Researcher: The target is a beta/gamma crystallin 'Greek key' domain-containing protein from Solitalea koreensis. Its site mixes greasy and charged side chains, so how does a nanobody cover the former without stranding the latter away from water?

The target sequence is: MIDNHLPGKYITVYDKCNYSGKQFNLKPGVYGQSQFNSTMYKKVSSIKIPPGFIVKVFTGDDFNGTTAIYTKSVACLDSVFNNNIGSVIIEQVGSRPVGSH

The starting nanobody is: DVQLVESGGGLVNPGGSLRLSCAASGRTISNYAMGWFRQAPGKEREFVVAISASGSTDDAVSLEGRFTISRDNAKNTVYLQINSLRPEDTAVYYCASTIFRSHVSYFRPAAVDYWGQGTLVTVSS

This is the structural model for those sequences.
């Protein structure tokens, strides 16, 4: 069951693929190692991303290392990022698409 | 195809001032955070100053407010005003853009999505 009591207010990270396992909601913000939930640090495998969110993930702590940008939900992170996300930046831009849109 | 082209670098005397320009194409800069970094010889590229889409600014505390960012949305151009120049300010200065609207105090080279080619500022000793 997917239950977002405040739709469009946060993204949800999961420790297993396909939006399963332990989960944690992240509001727009900047999440370095000390701001990242200790249960989900380097444990994320899937991400539910409502429309209007931009999520940039980093393999390193505090915005270093390899990066990827997601604007849509990710059912299973690839081998670079699966269980390897150390920091995250999240921005909500309303309903407008990111980049070329 | 975002392009950032810096200009205005050159040789300046200590205590002087210089304004750098960054002309952008391929995106509307008023929708994104923009910033300046610099790289001195033998050092890592370091954050100087950033401006958010809303116009809020953030600068590196170690630079003592000598560096001011501004922009001209009609010209799609960002500026860096450098005052009270010191020999330690000698560096290649880079314009930077992210996909985010807010300026970020956590700007690191890995967080930048587009870089300019750089413009050299040399402060005589």
């Amino acid at each position: 069951m997917i239950d977002n009591h405040l739709p469009g207010k946060y993204i949800t990270v999961y420790d297993k693929c396909n939006y399963s396992g332990k989960q944690f909601n992240l509001k727009p913000g900047v999440y370095g190692q000390s701001q990242f939930n200790s249960t989900m640090y380097k444990k994320v495998s899937s991400i539910k991303i409502p429309p209007g969110f931009i999520v940039k993930v980093f393999t390193g702590d505090d915005f270093n290392g390899t990066t990827a940008i997601y604007t849509k939900s990710v059912a299973c992170l690839d081998s670079v990022f699966n269980n390897n996300i150390g920091s995250v930046i999240i921005e909500q831009v309303g309903s407008r698409p990111v980049g070329s849109h | 195809d975002v392009q950032l082209v810096e200009s205005g670098g050159g040789l300046v005397n200590p205590g002087g001032s210089l304004r750098l320009s960054c002309a952008a194409s391929g995106r509307t800069i008023s929708n994104y955070a923009m910033g300046w970094f610099r790289q001195a010889p033998g050092k890592e590229r370091e954050f100087v100053v950033a401006i958010s889409a809303s116009g809020s600014t953030d600068d590196a505390v170690s630079l003592e407010g000598r560096f001011t960012i501004s922009r001209d949305n009609a010209k799609n151009t960002v500026y860096l005003q450098i005052n009270s120049l010191r020999p330690e300010d000698t560096a290649v200065y880079y314009c930077a853009s992210t996909i985010f609207r807010s300026h970020v105090s956590y700007f690191r080279p890995a967080a930048v999505d587009y870089w300019g080619q750089g413009t050299l500022v040399t402060v005589s000793s």

Modeller: All structures and outcomes here come from computation, not measurement. Numbering runs sequentially along each chain, without an antibody scheme. The nanobody starts out gripping the target's strands and adjoining loops through CDR3, its third binding loop. Every substitution is in the nanobody, and each candidate is compared with the parent, the best design so far.

Researcher: What about I to V at position 99, S to Y at 102 and H to T at 103?

Modeller: I99 lies against target I54 and I69, S102 hydrogen-bonds to target E91, and H103 has no steady partner. The candidate is predicted to bind better and becomes the parent. In a shifted pose, V99 keeps only I69. Y102 retains a backbone bond to E91 and packs against it and target S95 and R96, while T103 bonds to E91 through backbone and side chain. These gains probably outweigh the lost packing.

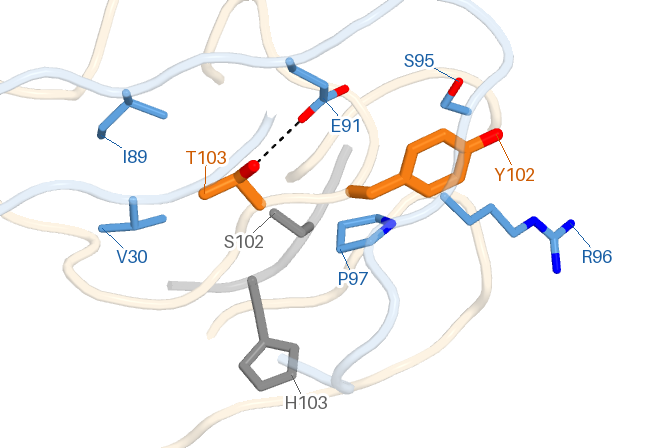
S to Y at 102 and H to T at 103 near target E91, S95 and R96, with old side chains gray, new ones orange and target residues blue. Only one of the repeated predictions is pictured each time, with dashes for its possible hydrogen bonds; only those that persist from model to model count as bonds in the text.

Researcher: And F to I at position 100 with A to F at 111?

Modeller: F100 rests on target I54, K56, I89 and E91. A111 touches target F58 and bonds to K56 through its backbone. This ranks far lower, with no reliable pose. Isoleucine may cover too little, or phenylalanine may crowd alanine's space.

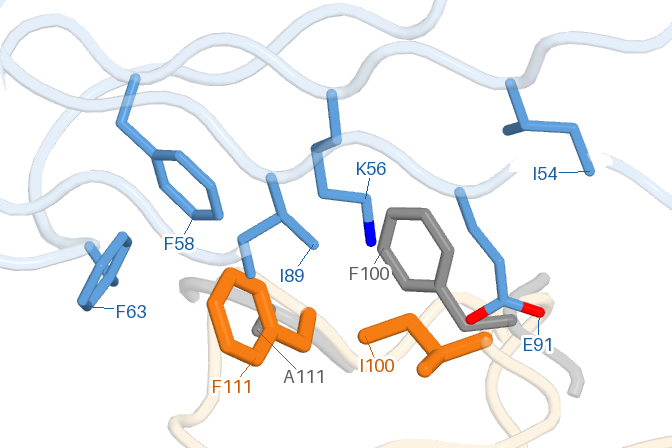
F to I at 100 and A to F at 111, overlaid on the parent's pose near target K56, F58 and I89.

Researcher: D to I at position 58, R to L at 101 and A to S at 110?

Modeller: D58, in CDR2, has no lasting contact. R101's backbone bonds to target E91, and A110 packs against target F58 and N64. The prediction puts this far behind, and its placement is uncertain. Serine may suit the aromatic neighbour poorly, but the three effects cannot be separated.

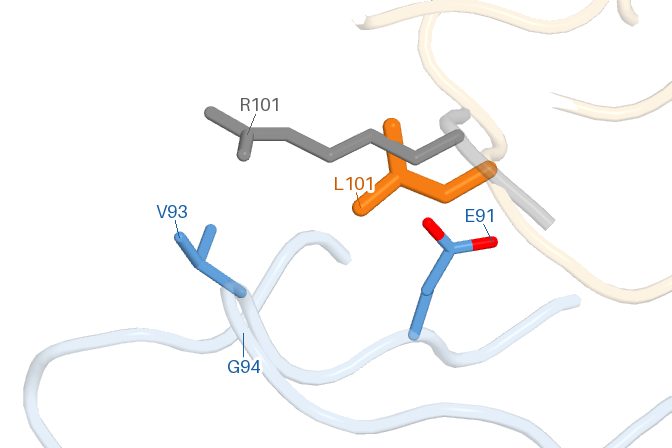
R to L at 101, overlaid on the parent's pose beside target E91 and V93.

Researcher: How do S to D at position 52, F to L at 100 and Y to F at 102 fare?

Modeller: S52 is off the interface, F100 covers its target patch, and Y102 meets target E91, S95 and R96. The result is a much poorer predicted binder. D52 gains a salt bridge to R96, but L100 misses target I54, F102 trades R96 for target P97, and T103 loses its backbone bond to E91. The new charge pair apparently cannot repay those losses.

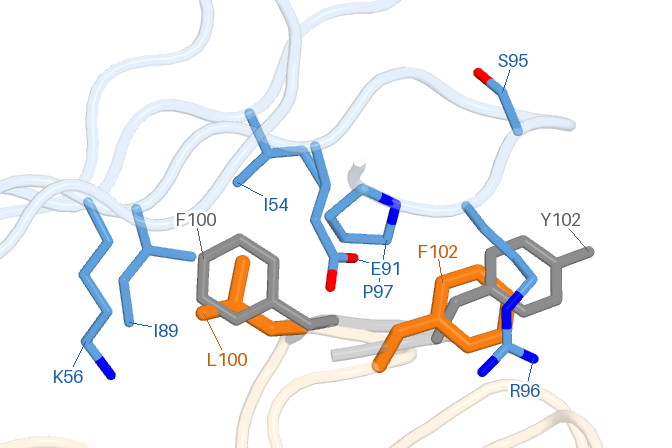
F to L at 100 and Y to F at 102 among target I54, E91, R96 and P97.

Researcher: Take F to V at position 100, R to H at 101 and D to H at 113.

Modeller: Besides F100's packing and R101's backbone bond, this involves D113's salt bridge to target K56. It is predicted to be very damaging, and no pose is dependable. Valine is much smaller than phenylalanine and histidine lacks aspartate's negative charge, so either could contribute.

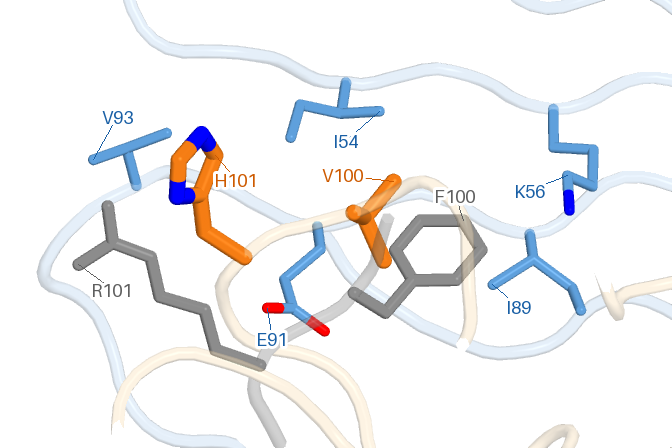
F to V at 100 and R to H at 101, overlaid on the parent's pose near target I54, K56 and E91.

Researcher: What of T to Y at position 103 and A to G at 110?

Modeller: T103 bonds to target E91, and A110 touches target F58 and N64. This ranks lower. Y103 reaches target V30 and I89 but keeps only the backbone bond to E91, while G110 merely grazes the surface. The pose moves, parting Y106 from target F63 and A111 from F58. Threonine's hydroxyl and alanine's methyl may be worth more than the added ring.

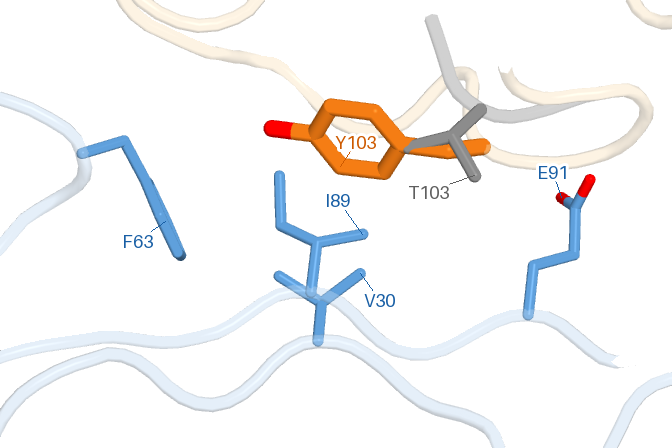
T to Y at 103 beside target V30, I89 and E91.

Researcher: S to H at position 105 and R to H at 108?

Modeller: S105 brushes target V30, and R108 hydrogen-bonds to the backbone of target D62. The pair is predicted to bind far worse, without a settled pose. Histidine may be too short to replace arginine's bond.

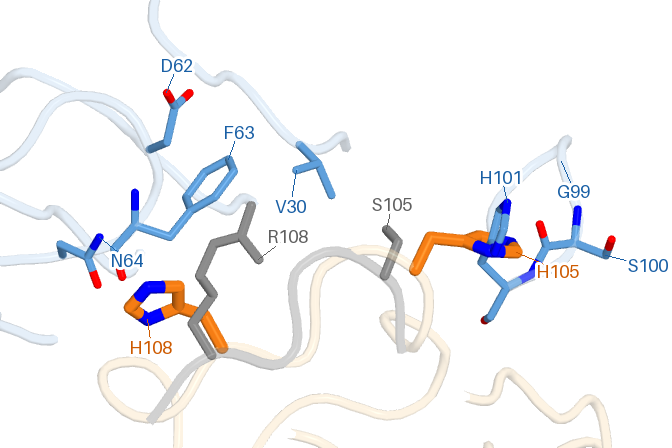
S to H at 105 and R to H at 108, overlaid on the parent's pose near target V30 and D62.

Researcher: Consider D to R at position 58, R to Y at 101 and S to Q at 105.

Modeller: D58 has no steady partner, R101 bonds through its backbone to target E91, and S105 skims target V30. The candidate comes out behind in the prediction. The pose shifts, and Y101 keeps its bond while adding packing on target I54 and V93. R58 and Q105 gain nothing. These contacts don't explain the decline.

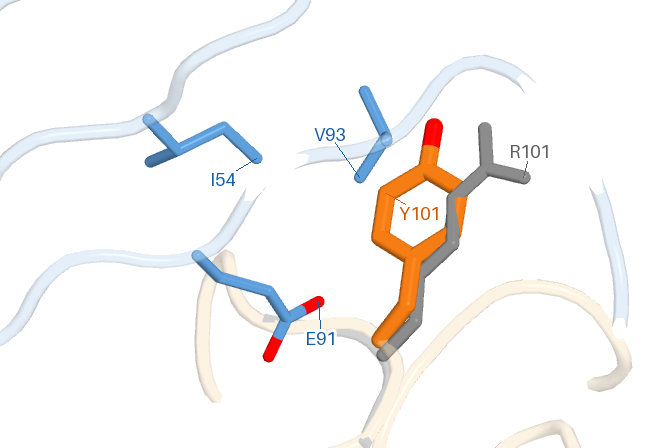
R to Y at 101 near target I54, E91 and V93.

Researcher: And R to Y at position 108 with A to K at 111?

Modeller: R108 bonds to target D62, and A111 sits against target F58 and K56. This is a far poorer predicted binder, with no trustworthy placement. Lysine would bring bulk and a like charge near K56, though losing arginine could also matter.

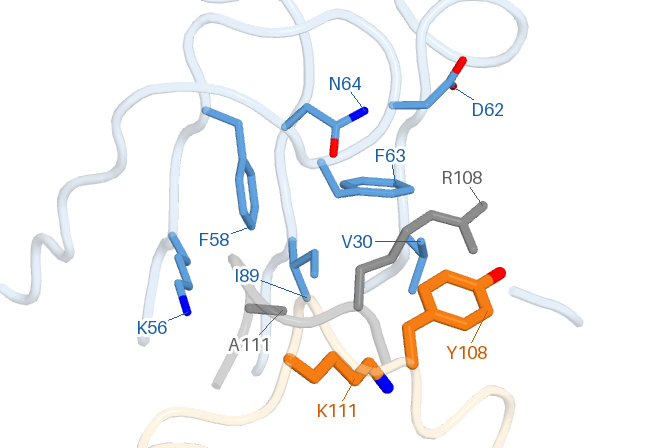
R to Y at 108 and A to K at 111 near target K56, F58 and D62.

Researcher: F to G at position 100 and R to N at 101?

Modeller: F100 spans target I54, K56, I89 and E91, and R101's backbone holds E91. Together these rank far lower, and the pose is unresolved. Glycine removes the whole ring and probably loosens the loop.

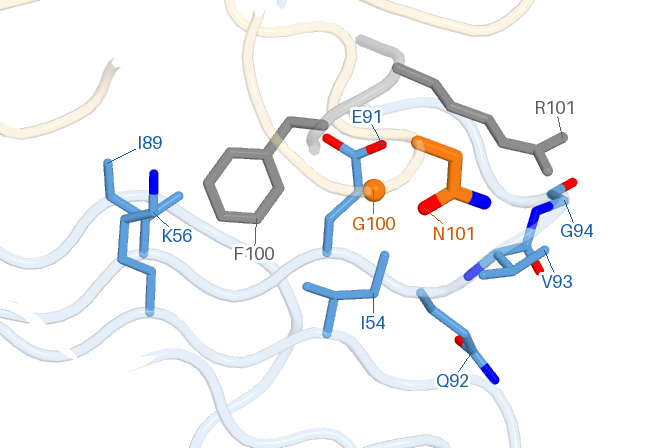
F to G at 100 and R to N at 101, overlaid on the parent's pose near target I54, I89 and E91.

Researcher: What happens with F to L at position 100, S to G at 105 and D to L at 113?

Modeller: F100 covers that same patch, S105 just reaches target V30, and D113 pairs with target K56. Predicted binding is much worse, with no convincing pose. Losing both the ring and the lysine's charge partner is a plausible cause.

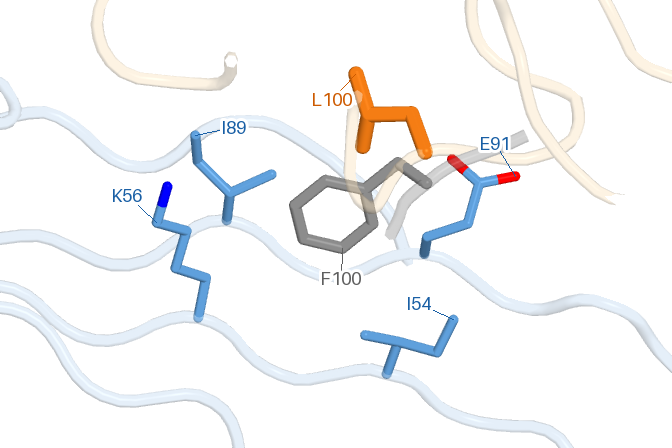
F to L at 100 among target I54, K56, I89 and E91.

Researcher: V to W at position 99, Y to I at 106 and A to N at 110?

Modeller: V99 touches target I69, Y106 target V30 and F63, and A110 target F58 and N64. This ranks lower. W99 gains no partner, and I106 exchanges F63 for target I89. N110 bonds to the backbone of target F63 and G65, but neither it nor A111 packs on F58. The new bonds seem not to replace contact with the target's rings.

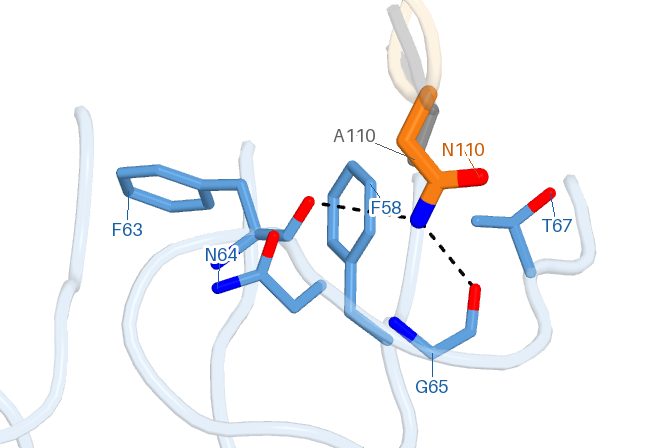
A to N at 110 near target F58, F63 and G65.

Researcher: How about Y to M at position 102, Y to M at 106 and V to S at 112?

Modeller: Y102 meets target E91, S95 and R96, Y106 meets target V30 and F63, and V112 grazes target K56. The set is predicted to be strongly damaging. In a shifted pose, M102 only packs on E91, M106 disengages, and T103 loses both bonds, although R108 gains F63. Flexible methionines probably brace the loop less well than rings.

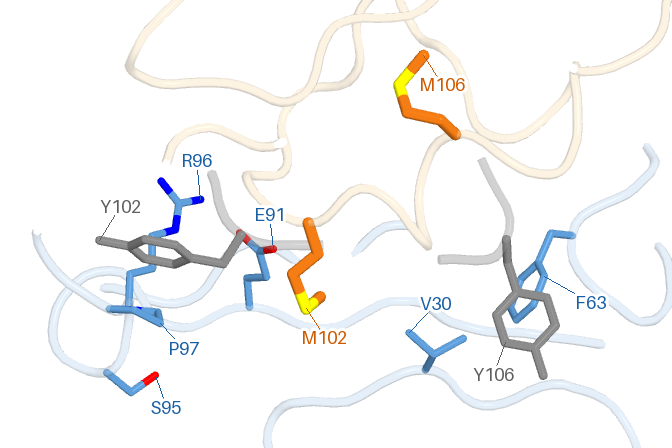
Y to M at 102 and 106 near target V30, F63, E91 and R96.

Researcher: Y to I at position 102, T to R at 103 and R to Y at 108?

Modeller: Y102 and T103 bond to target E91, and R108 to target D62. This falls far behind in the prediction, leaving the pose in doubt. Arginine might seem a natural partner for glutamate, but its length may disrupt the close backbone approach. The other substitutions could equally be responsible.

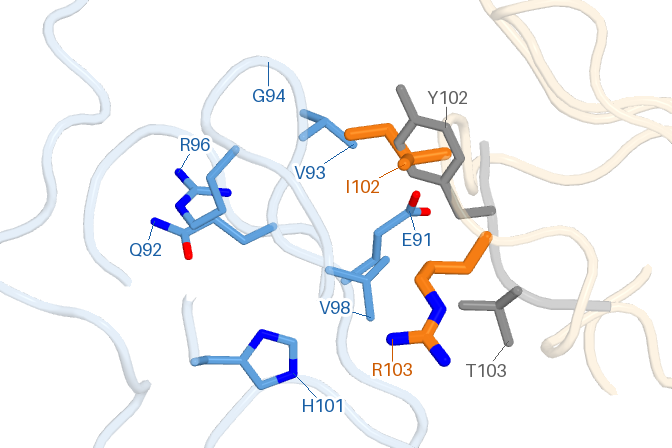
Y to I at 102 and T to R at 103 near target E91 and R96.

Researcher: And Y to N at position 102 with T to Y at 103?

Modeller: Both parent residues hold target E91, with Y102 also against target S95 and R96. The candidate is predicted to bind far worse and has no clear pose. Y103 had a pose earlier alongside Y102, which suggests that losing the ring at 102 adds harm.

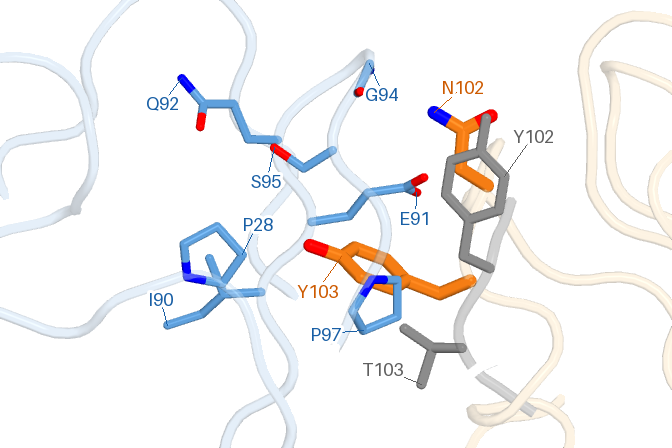
Y to N at 102 and T to Y at 103 near target E91, S95 and P97.

Researcher: F to H at position 100, R to Q at 108 and A to Y at 111?

Modeller: F100 covers target I54 and I89, R108 bonds to target D62, and A111 touches target F58. It ranks much lower, with no credible pose. Histidine is polar for that greasy patch, and tyrosine may overfill position 111.

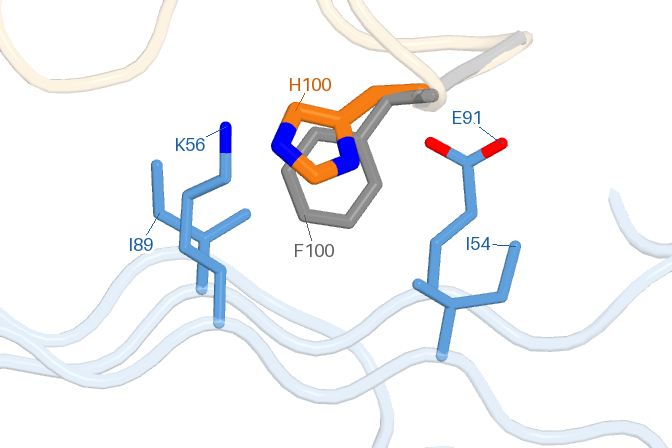
F to H at 100, overlaid on the parent's pose among target I54, K56, I89 and E91.

Researcher: What about I to V at position 29 and S to G at 105?

Modeller: I29, in CDR1, has no steady target contact, and S105 brushes target V30. The pair is predicted to be advantageous and becomes the parent. Neither new residue holds the target, so contacts offer no explanation. Glycine might ease the loop's turn.

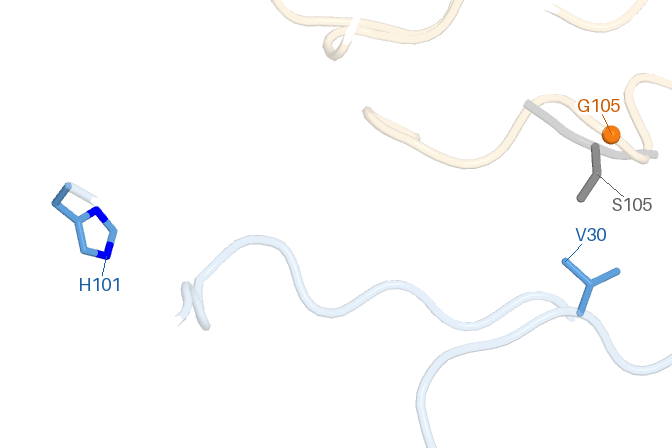
S to G at 105 near target V30 and H101.

Researcher: Y to L at position 102 and G to N at 105?

Modeller: In this parent, Y102 packs on target E91 and hydrogen-bonds to it and to target R96, while G105 has no partner. This is a poorer predicted binder. L102 keeps only the backbone bond to E91, and N105 scarcely reaches target V30. Tyrosine's ring and hydroxyl are probably missed.

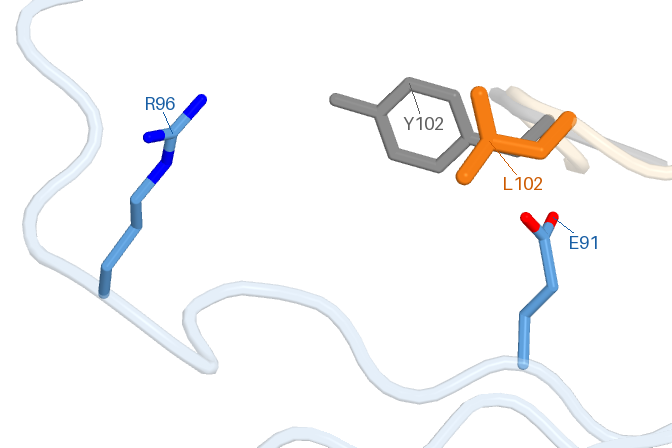
Y to L at 102 beside target E91 and R96.

Researcher: F to W at position 107, R to K at 108 and P to V at 109?

Modeller: F107 and P109 have no steady contacts, and R108 now only skims target D62, F63 and N64. The candidate comes out ahead in the prediction and becomes the parent. K108 bonds to D62's backbone and packs on F63, while Y102 regains target S95. Lysine may fit better, though W107 and V109, still off the target, could help shape the loop.

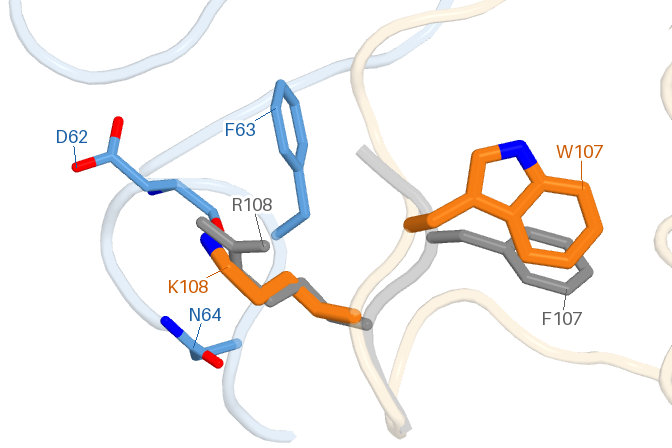
F to W at 107 and R to K at 108 near target D62, F63 and N64.

Researcher: Which design is best overall?

Modeller: That one, which combines the three sets of substitutions carried forward. It is predicted to bind far better than the start, with a confidently modelled interface.

Its sequence is: DVQLVESGGGLVNPGGSLRLSCAASGRTVSNYAMGWFRQAPGKEREFVVAISASGSTDDAVSLEGRFTISRDNAKNTVYLQINSLRPEDTAVYYCASTVFRYTVGYWKVAAVDYWGQGTLVTVSS

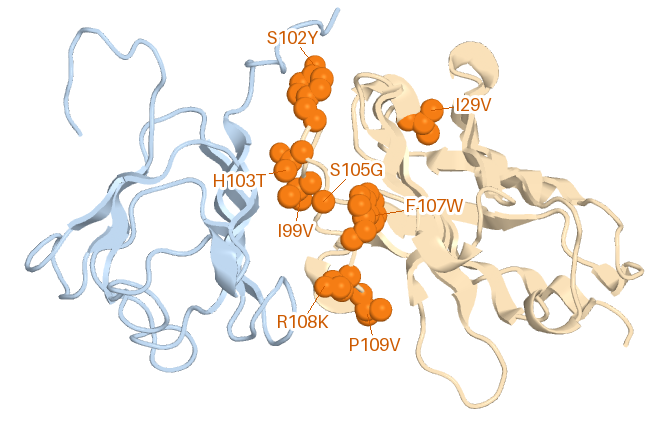
The final complex, with the target pale blue, the nanobody pale orange and side chains that differ from the start as orange spheres.

Researcher: So what does this target want from a binder?

Modeller: The predictions favor a CDR3 with F100 over target I54 and I89, and the backbone of positions 101 to 103 bonded to target E91, reinforced by T103's hydroxyl. They favor tyrosine at 102 against the target's S95 to P97 loop, and at 106 against target V30, F63 and I89. Small alanines at 110 and 111 suit target F58, a long positive side chain at 108 reaches target D62's backbone, and an acid at 113 answers target K56.

They disfavor replacing those rings, enlarging 103 or 111, or removing the charge at 113, even when new contacts appear elsewhere. Because the substitutions always come in groups, each single-position preference remains an inference.